# A minibinder against 8-oxo-dGTP diphosphatase from Heliobacterium mobile

The surface covered by the binder in this study was a patch of β-strands and adjoining loops on 8-oxo-dGTP diphosphatase from Heliobacterium mobile, of which the sequence shown may be a single domain. The binder was a helical miniprotein of 79 residues. Every structure and every verdict on binding came from computation, with no measurement behind either.

Target sequence: MKQVTAAILTQGDHIFIARRKAGSNLAGKWEFPGGKTEPGETPEQCLVREMQEEFGITVAVGGFFEESIYHYENGTIQLLAYWTKWIDGEMTPTVHDDVQWVPIEELKDYEFAPADIPFVEKLRGGSSAI

Starting binder sequence: QSRADALSYLNDPAVVRRIAERLAAGLEAGRPPLPPYTEEELRVFLEQMRRLGMSLERLGLPPDVSVEEFIRRFRAPAQ

Folding the sequences together gives this model.
Amino acid sequence: MKQVTAAILTQGDHIFIARRKAGSNLAGKWEFPGGKTEPGETPEQCLVREMQEEFGITVAVGGFFEESIYHYENGTIQLLAYWTKWIDGEMTPTVHDDVQWVPIEELKDYEFAPADIPFVEKLRGGSSAI
Amino acid sequence: QSRADALSYLNDPAVVRRIAERLAAGLEAGRPPLPPYTEEELRVFLEQMRRLGMSLERLGLPPDVSVEEFIRRFRAPAQ
């Protein structure tokens, strides 16, 4: 099982979402950005590194938000989501073709990658946190 | 609880220091801060600076600045 991270990056009541560039199975799908952890790296360290690489920003990583287990034909990923905040740097997406700051109530209007859907549901439910 | 978790990043002194430096740099440049901060974030940030004994001088503020004045100074512009 591969460990992957996701940033629940907030600005007030708006959540940051990003769409991967065309040419993948997930073309046109939105995600909470992040990436695979590297050996010796915590999920929190991974998020800091990935947000710098993918967006040129420094983030602070807060508390754990939620886990999503997604089963592919050739393997399973463990997607670990954390609350994050942009604290430095200028937003410069490098691997995504679109980004949005979206109020939680509008997340339903975006088509997300399957592994990210549980995070959308938790954010929209509001009462399922714990 | 999810709102409290979303602000927990301000418990880290290194983060509070980085934000203070960012705000000070914005003042010196005469520009609004990036990233923008909400009123709630600024209230918690000021509380953390005070809990940590950090000086407000680099932000151009007296040590007894009110929360309202602090927010007015650093709140992101509407729209």
């Amino acid at each position: 099982m591969k460990q992957v991270t996701a940033a629940i990056l907030t600005q007030g009541d708006h959540i940051f979402i990003a769409r991967r560039k065309a040419g993948s199975n997930l073309a046109g799908k939105w995600e909470f950005p992040g990436g695979k952890t590297e050996p010796g790296e915590t999920p929190e360290q991974c998020l800091v590194r990935e947000m710098q690489e993918e967006f040129g920003i420094t983030v602070a990583v807060g508390g754990f938000f939620e886990e999503s287990i997604y089963h592919y034909e050739n393997g399973t990923i463990q997607l670990l989501a954390y609350w994050t905040k942009w604290i430095d740097g200028e937003m410069t997406p490098t691997v995504h073709d679109d980004v949005q700051w979206v109020p939680i109530e509008e997340l339903k209007d975006y088509e997300f990658a399957p592994a990210d859907i549980p995070f959308v549901e938790k954010l929209r439910g509001g009462s399922s946190a714990i | 609880q999810s709102r409290a978790d979303a602000l927990s990043y301000l418990n880290d002194p290194a983060v509070v220091r980085r934000i203070a430096e960012r705000l000070a740099a914005g003042l010196e440049a005469g520009r609004p801060p990036l990233p923008p901060y909400t009123e709630e974030e600024l209230r918690v940030f000021l509380e953390q600076m005070r809990r940590l004994g950090m000086s407000l001088e680099r932000l151009g503020l007296p040590p007894d600045v009110s929360v309202e004045e602090f927010i007015r100074r650093f709140r992101a512009p509407a729209q």

Each variant was made from the running best and compared with it. The starting design, which had no dependable predicted placement on the target, held that role first. Mutated residues always belong to the binder.

Variant 1. Arg18Lys exchanged one positive side chain for another in the binder's second helix, where no contacts could yet be assigned. Predicted affinity was essentially unchanged, and the starting design remained the running best. The lysine version had no reliable placement either, so the comparison said little about what this position preferred.

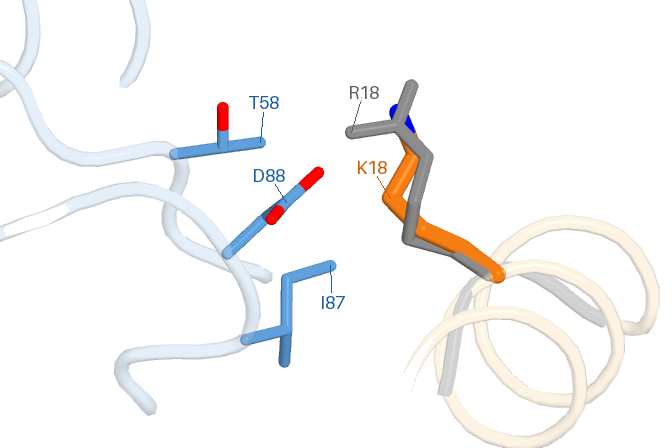
Arg18Lys with target Thr58, Ile87 and Asp88; close-ups show the old side chain in gray, the new one in orange and target residues in blue. Dashes in these pictures mark polar contacts in a single prediction; the discussion ignores those that don't recur across predictions.

Variant 2. Ala6Gly removed a methyl group from the first helix, at another position with no established partner. The mutation was predicted to be harmless but brought no benefit, and it was not kept. The binder's placement stayed uncertain. Glycine tends to loosen a helix and offers no side chain with which to grip a surface.

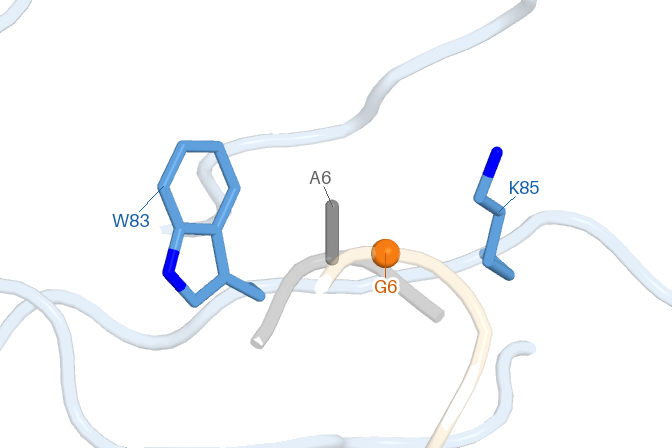
Ala6Gly with target Trp83 and Lys85.

Variant 3. Ala6Gln gave the same unassigned alanine a longer, polar side chain. Predicted binding was stronger, and this variant became the running best. The binder now took up a defined position, with Gln6 lying against target Trp83. Glutamine suits a helix and can rest its methylenes and flat amide on an aromatic ring, so it plausibly reached a surface that alanine and glycine were too short to use.

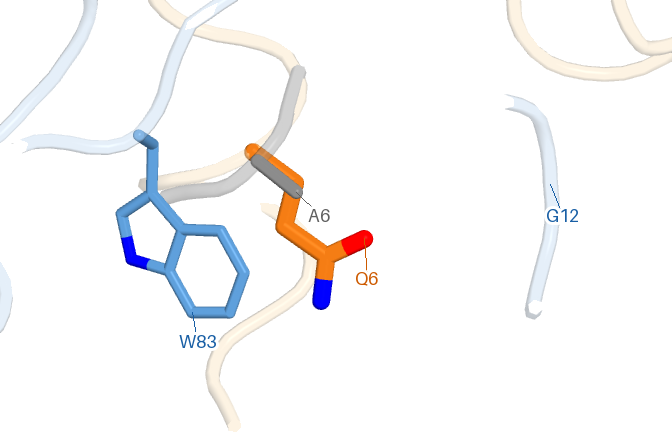
Ala6Gln with target Gly12 and Trp83.

Variant 4. Asp5Ser shortened and neutralized a first-helix residue that only grazed target Gly62, Gly63 and Trp83. There was no appreciable change in predicted affinity, and Asp5 stayed. Ser5 formed a hydrogen bond from its backbone to that of target Gly63. Such a bond requires no particular side chain, which may explain why the two small polar residues fared alike.

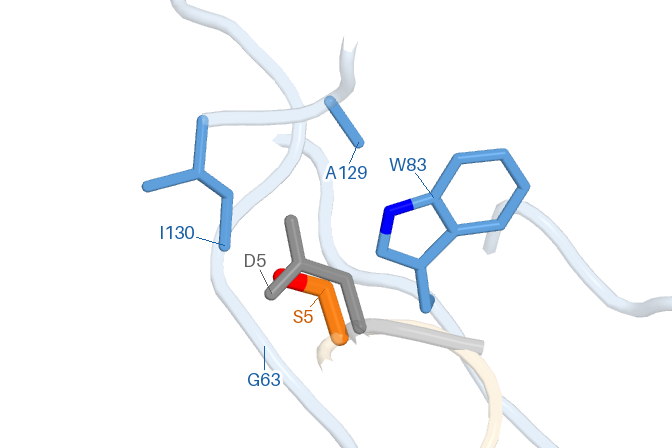
Asp5Ser with target Gly63, Trp83, Ala129 and Ile130.

Variant 5. Glu41Ile put a branched hydrocarbon in the third helix, in place of a glutamate that lay against target Lys85 and formed a salt bridge with it. Predicted affinity decreased sharply, and the variant was dropped. The binder no longer had a dependable placement. Isoleucine cannot pair with a lysine's charge, suggesting that the salt bridge had helped to fix the binder in position.

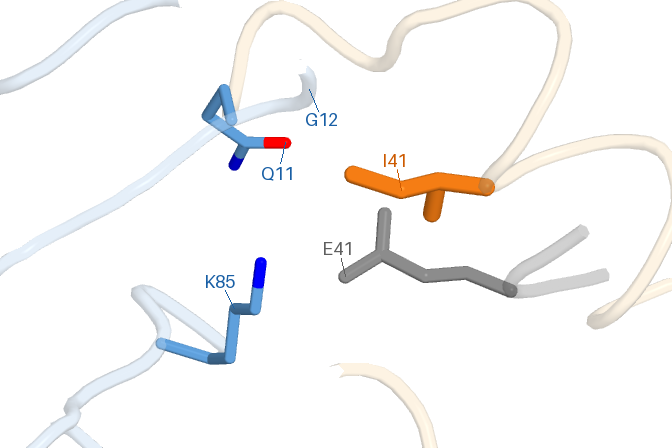
Glu41Ile with target Gln11, Gly12 and Lys85.

Variant 6. Pro35Asp changed the loop between the second and third helices, where the proline rested on target Trp86 and Ile87. This was predicted to be harmless, and the running best stood. Asp35 made only a glancing contact with target Gln11, but binder Val15 now met target Ile87 and binder Thr38 met target Gly12. These gains may have offset the lost proline packing.

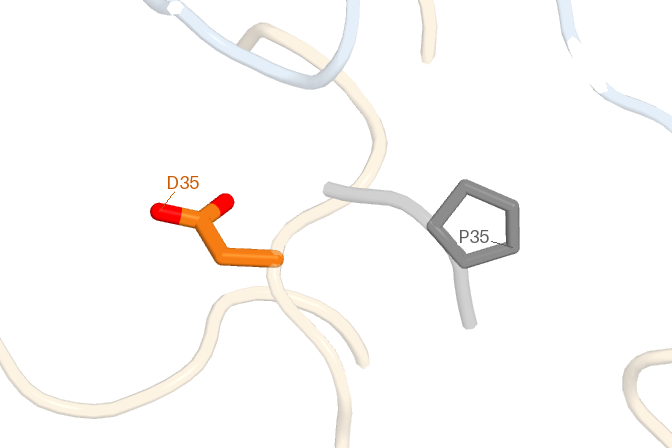
Pro35Asp, with the old binder laid onto the new pose and no target residue near enough to be drawn.

Variant 7. Glu41Ser replaced the salt-bridge partner of target Lys85 with a small polar residue. Predicted binding was much weaker, so the glutamate was retained. As with isoleucine, the model could not place the binder with confidence. That both a greasy and a polar neutral residue fared badly pointed to the missing negative charge as the common cause.

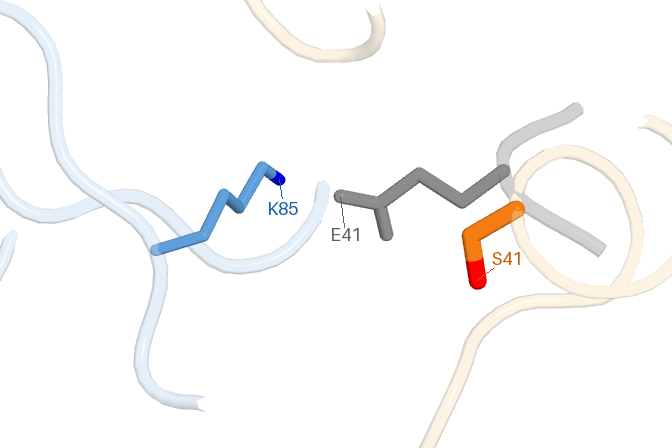
Glu41Ser with target Lys85.

Variant 8. Tyr37Met substituted a flexible side chain for a loop aromatic that leaned on target Lys85. Predicted affinity stayed about level, and the mutation was not carried forward. Met37 found no lasting partner. Binder Ser8 lost its hydrogen bond to the backbone of target Gly63 and binder Glu41 its packing on Lys85, while binder Tyr9 and Val15 gained contact with target Ile87. The losses and gains apparently balanced.

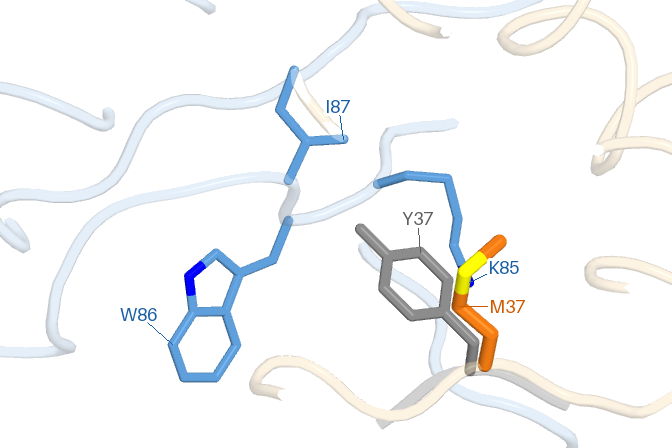
Tyr37Met with target Lys85, Trp86 and Ile87.

Variant 9. Tyr37Gln and Glu41Ile together altered two residues that touched target Lys85, the tyrosine by packing and the glutamate by both packing and charge. The pair was predicted to be very harmful and was discarded. No reliable complex emerged. Glu41Ile had done comparable damage alone, so the effect of glutamine at position 37 could not be judged.

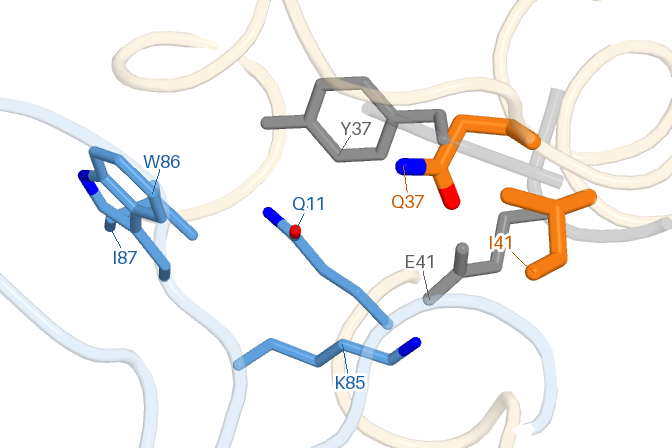
Tyr37Gln and Glu41Ile with target Gln11, Lys85, Trp86 and Ile87.

Variant 10. Pro36Gly exchanged a rigid loop residue, which sat against target Gln11, for the most flexible one. Predicted affinity increased greatly, and the variant became the running best, carrying Gln6 and Gly36. The backbone of Gly36 formed a hydrogen bond to target Lys85. Binder Leu34 took over from Pro35 the packing on target Trp86 and Ile87, and binder Arg22 gained a hydrogen bond to the backbone of target Gly89. Glycine's freedom probably let the loop settle into a closer fit along this strand.

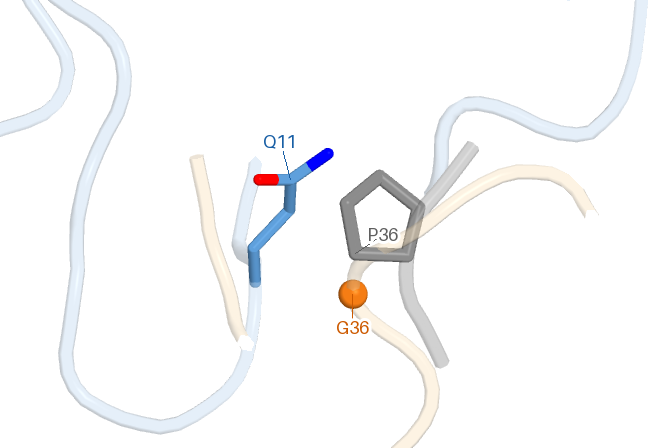
Pro36Gly with target Gln11.

Variant 11. Ile19Trp and Gly36Tyr introduced large aromatics at two sites: a second-helix isoleucine in contact with target Ile87, and the glycine bonded to target Lys85. Predicted binding was far weaker, and neither mutation was kept. The binder's position became uncertain again. Tryptophan may have crowded Ile87, or tyrosine may have disfavored the loop shape that glycine allowed, but the two effects could not be separated.

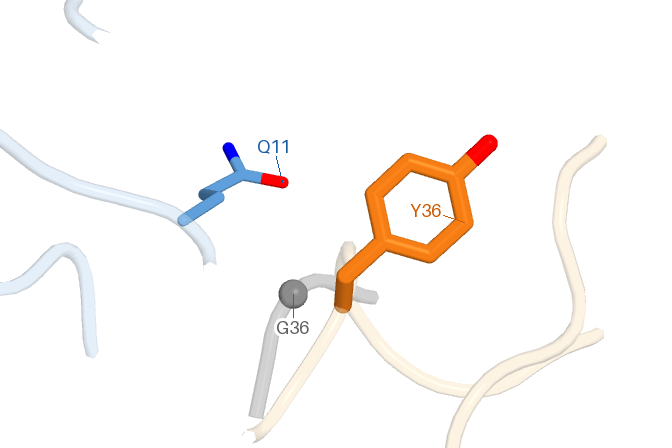
Gly36Tyr with target Gln11.

Variant 12. Asp5Tyr enlarged a residue that, in the running best, lay against target Gly63 and shared a backbone hydrogen bond with it. Predicted affinity decreased, and the aspartate remained. Tyr5 preserved both interactions, and the binder even added hydrogen bonds from Gln1 and Tyr37 to the backbones of target Phe65 and Trp86, as well as a contact between its Gln79 and target Trp101. The contacts did not explain the decline.

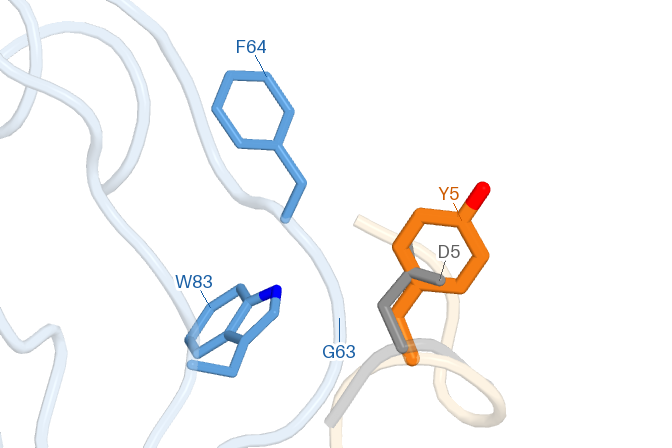
Asp5Tyr with target Gly63, Phe64 and Trp83.

Variant 13. Arg22Lys kept the positive charge of a second-helix residue that formed salt bridges with target Asp88 and Glu90 and a hydrogen bond to the backbone of target Gly89. The mutation was predicted to be severely harmful and was set aside. Lys22 packed and paired with Asp88 but engaged neither Gly89 nor Glu90. Arginine's broad guanidinium group can serve several acceptors at once, which lysine's compact amino group apparently could not do here.

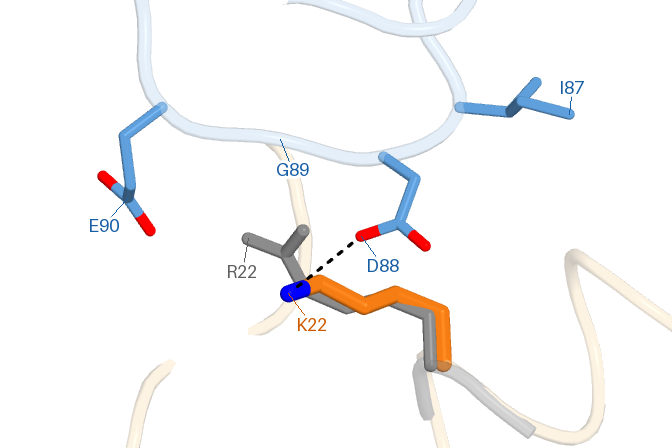
Arg22Lys with target Ile87, Asp88, Gly89 and Glu90.

Variant 14. Leu34Val shortened the loop side chain that covered target Trp86 and Ile87. A large decrease in predicted affinity followed, and Leu34 was retained. Val34 made no consistent contact with the target, although binder Pro35 returned to Trp86. Valine is also hydrophobic, so the likely shortfall was reach, for which the neighboring proline did not compensate.

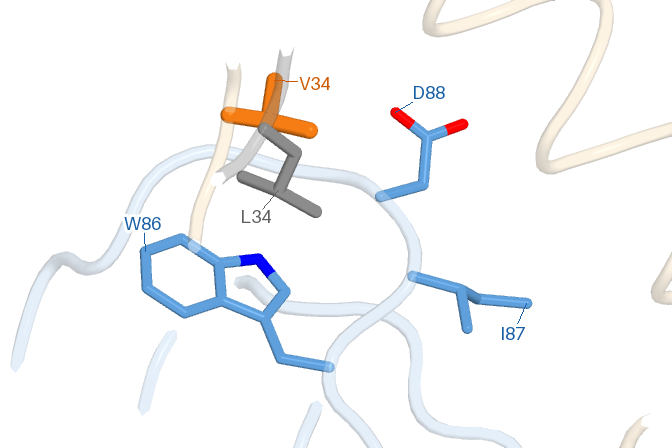
Leu34Val with target Trp86, Ile87 and Asp88.

Variant 15. Ser8Gln and Glu41Asp lengthened a first-helix residue hydrogen-bonded to the backbone of target Gly63 and shortened the acid that packed and paired with target Lys85. The combination was predicted to be helpful, and both mutations joined Gln6 and Gly36 in the running best. Gln8 lay against target Gly62 instead of bonding to Gly63. Asp41 kept the salt bridge, though neither it nor binder Tyr37 now packed against Lys85. Neither mutation could be credited alone, but the result fitted the idea that charge mattered more than length at position 41.

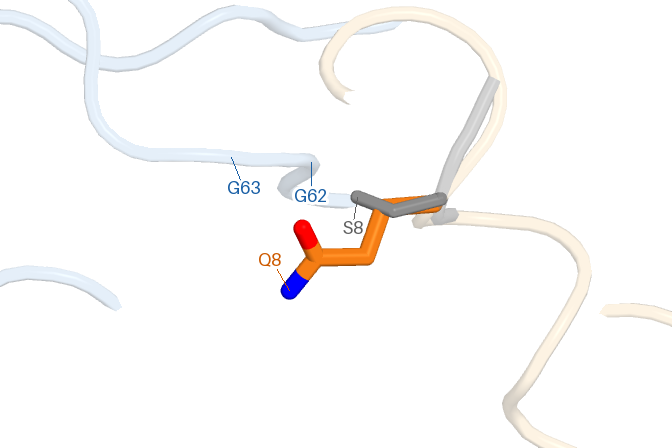
Ser8Gln with target Gly62 and Gly63.

Variant 16. Arg18Glu reversed the charge of a residue that rested on target Thr58, Ile87 and Asp88, with a hydrogen bond to the threonine and a salt bridge to the aspartate. Predicted binding became much weaker, and the running best was unchanged. Glu18 merely brushed Thr58 and Ile87. Binder Asp5 and Gln8 also lost their hold on target Gly63 and Gly62, while Asp5 and binder Pro35 picked up target Trp83 and Trp86, respectively. Repulsion from Asp88, added to the lost bonds, probably shifted the binder.

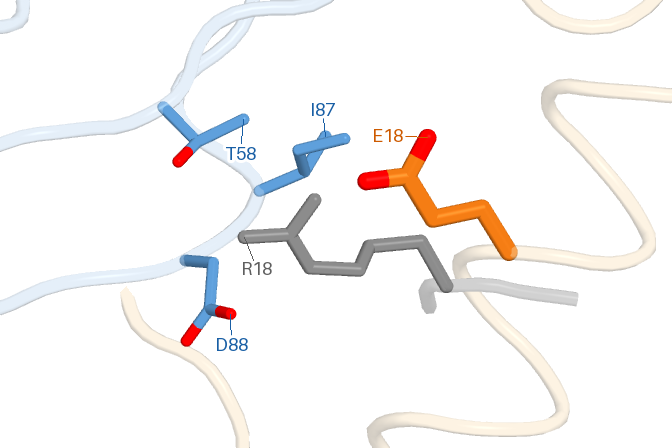
Arg18Glu with target Thr58, Ile87 and Asp88.

Variant 17. Gln6Trp and Asp41Gln placed a bulky ring where glutamine met target Trp83 and neutralized the partner of target Lys85. Together they were predicted to be highly harmful, and both were rejected. The model gave no trustworthy arrangement of the complex. Losing the charge at position 41 could have sufficed, judging from the isoleucine and serine variants, so tryptophan at position 6 remained an open question.

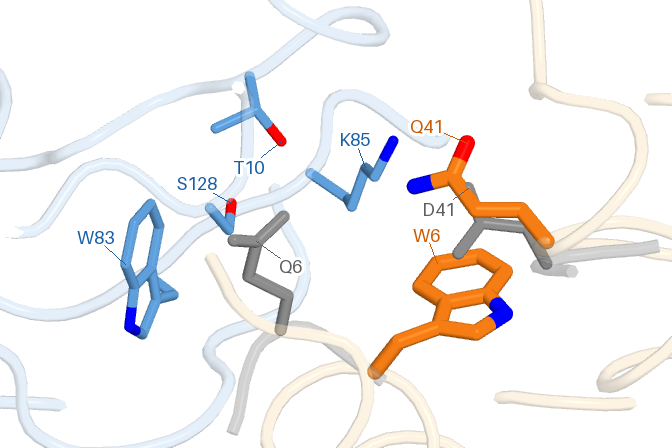
Gln6Trp and Asp41Gln, with the variant laid onto the earlier design's pose and target Thr10, Trp83, Lys85 and Ser128 drawn.

Variant 18. Tyr37Arg put a positive charge in the loop, at a tyrosine that by now only skimmed target Trp86 and Ile87. Predicted affinity decreased steeply, and the tyrosine stayed. Arg37 formed a hydrogen bond to the backbone of target Trp86, but binder Gly36 lost its bond to target Lys85. In the first helix, Asp5 traded packing on target Gly63 for Trp83, Gln8 bonded to the Gly63 backbone, and Tyr9 met target Ile87. Since uncharged methionine had been tolerated in an earlier design, a positive charge near Lys85 or disturbance of the Gly36 bond may have been responsible.

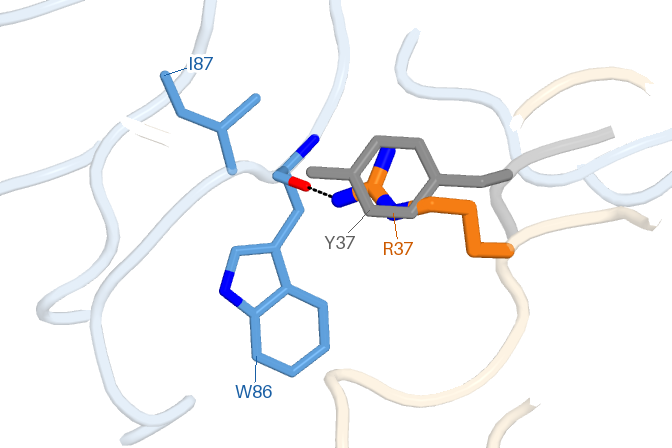
Tyr37Arg with target Trp86 and Ile87.

The best design overall was variant 15, which carried Ala6Gln, Ser8Gln, Pro36Gly and Glu41Asp. Its predicted binding was far stronger than that of the starting design, and its interface was modelled with confidence.

Final binder sequence: QSRADQLQYLNDPAVVRRIAERLAAGLEAGRPPLPGYTEEDLRVFLEQMRRLGMSLERLGLPPDVSVEEFIRRFRAPAQ

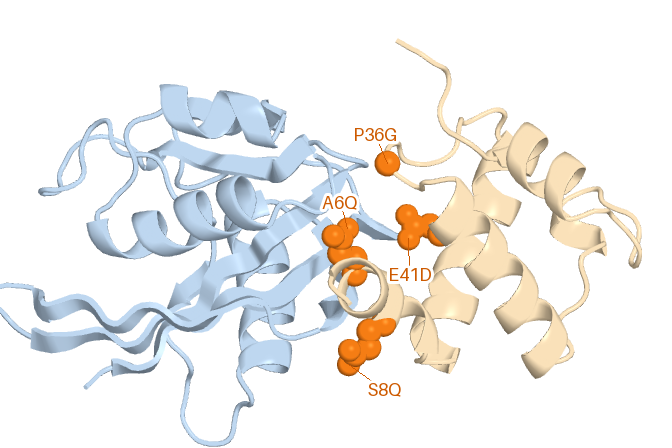
The whole final complex, with the target in pale blue, the binder in pale orange and the side chains that differ from the start as orange spheres.

On this target, the predictions favored a binder that followed the stretch from Trp83 to Glu90 and matched its chemistry. Target Lys85 called for an acid at binder position 41, either glutamate or aspartate. The acidic end called for arginines: binder Arg18 against target Thr58 and Asp88, and binder Arg22 across target Asp88, Gly89 and Glu90. Between these charges, target Trp86 and Ile87 were best covered by a leucine at position 34, with glycine at 36 allowing a backbone hydrogen bond to Lys85. Glutamine at position 6 suited target Trp83, and a small polar residue at 5 sufficed beside target Gly63. Binder Gln8 on target Gly62, Tyr9 and Val15 on target Ala60, and Ile19 on target Ile87 added packing, although their individual worth was not isolated.

The predictions disfavored a neutral residue at binder position 41, an acid at 18, lysine at 22, the shorter valine at 34, arginine at 37, tyrosine at 5, and large aromatics at 19 and 36 together. Proline at 36 fell well short of glycine. Positions 35 and 37 each accepted a substitution before Gly36 was introduced, but new contacts elsewhere did not make up for weakening the charge pairs or the fit of the loop.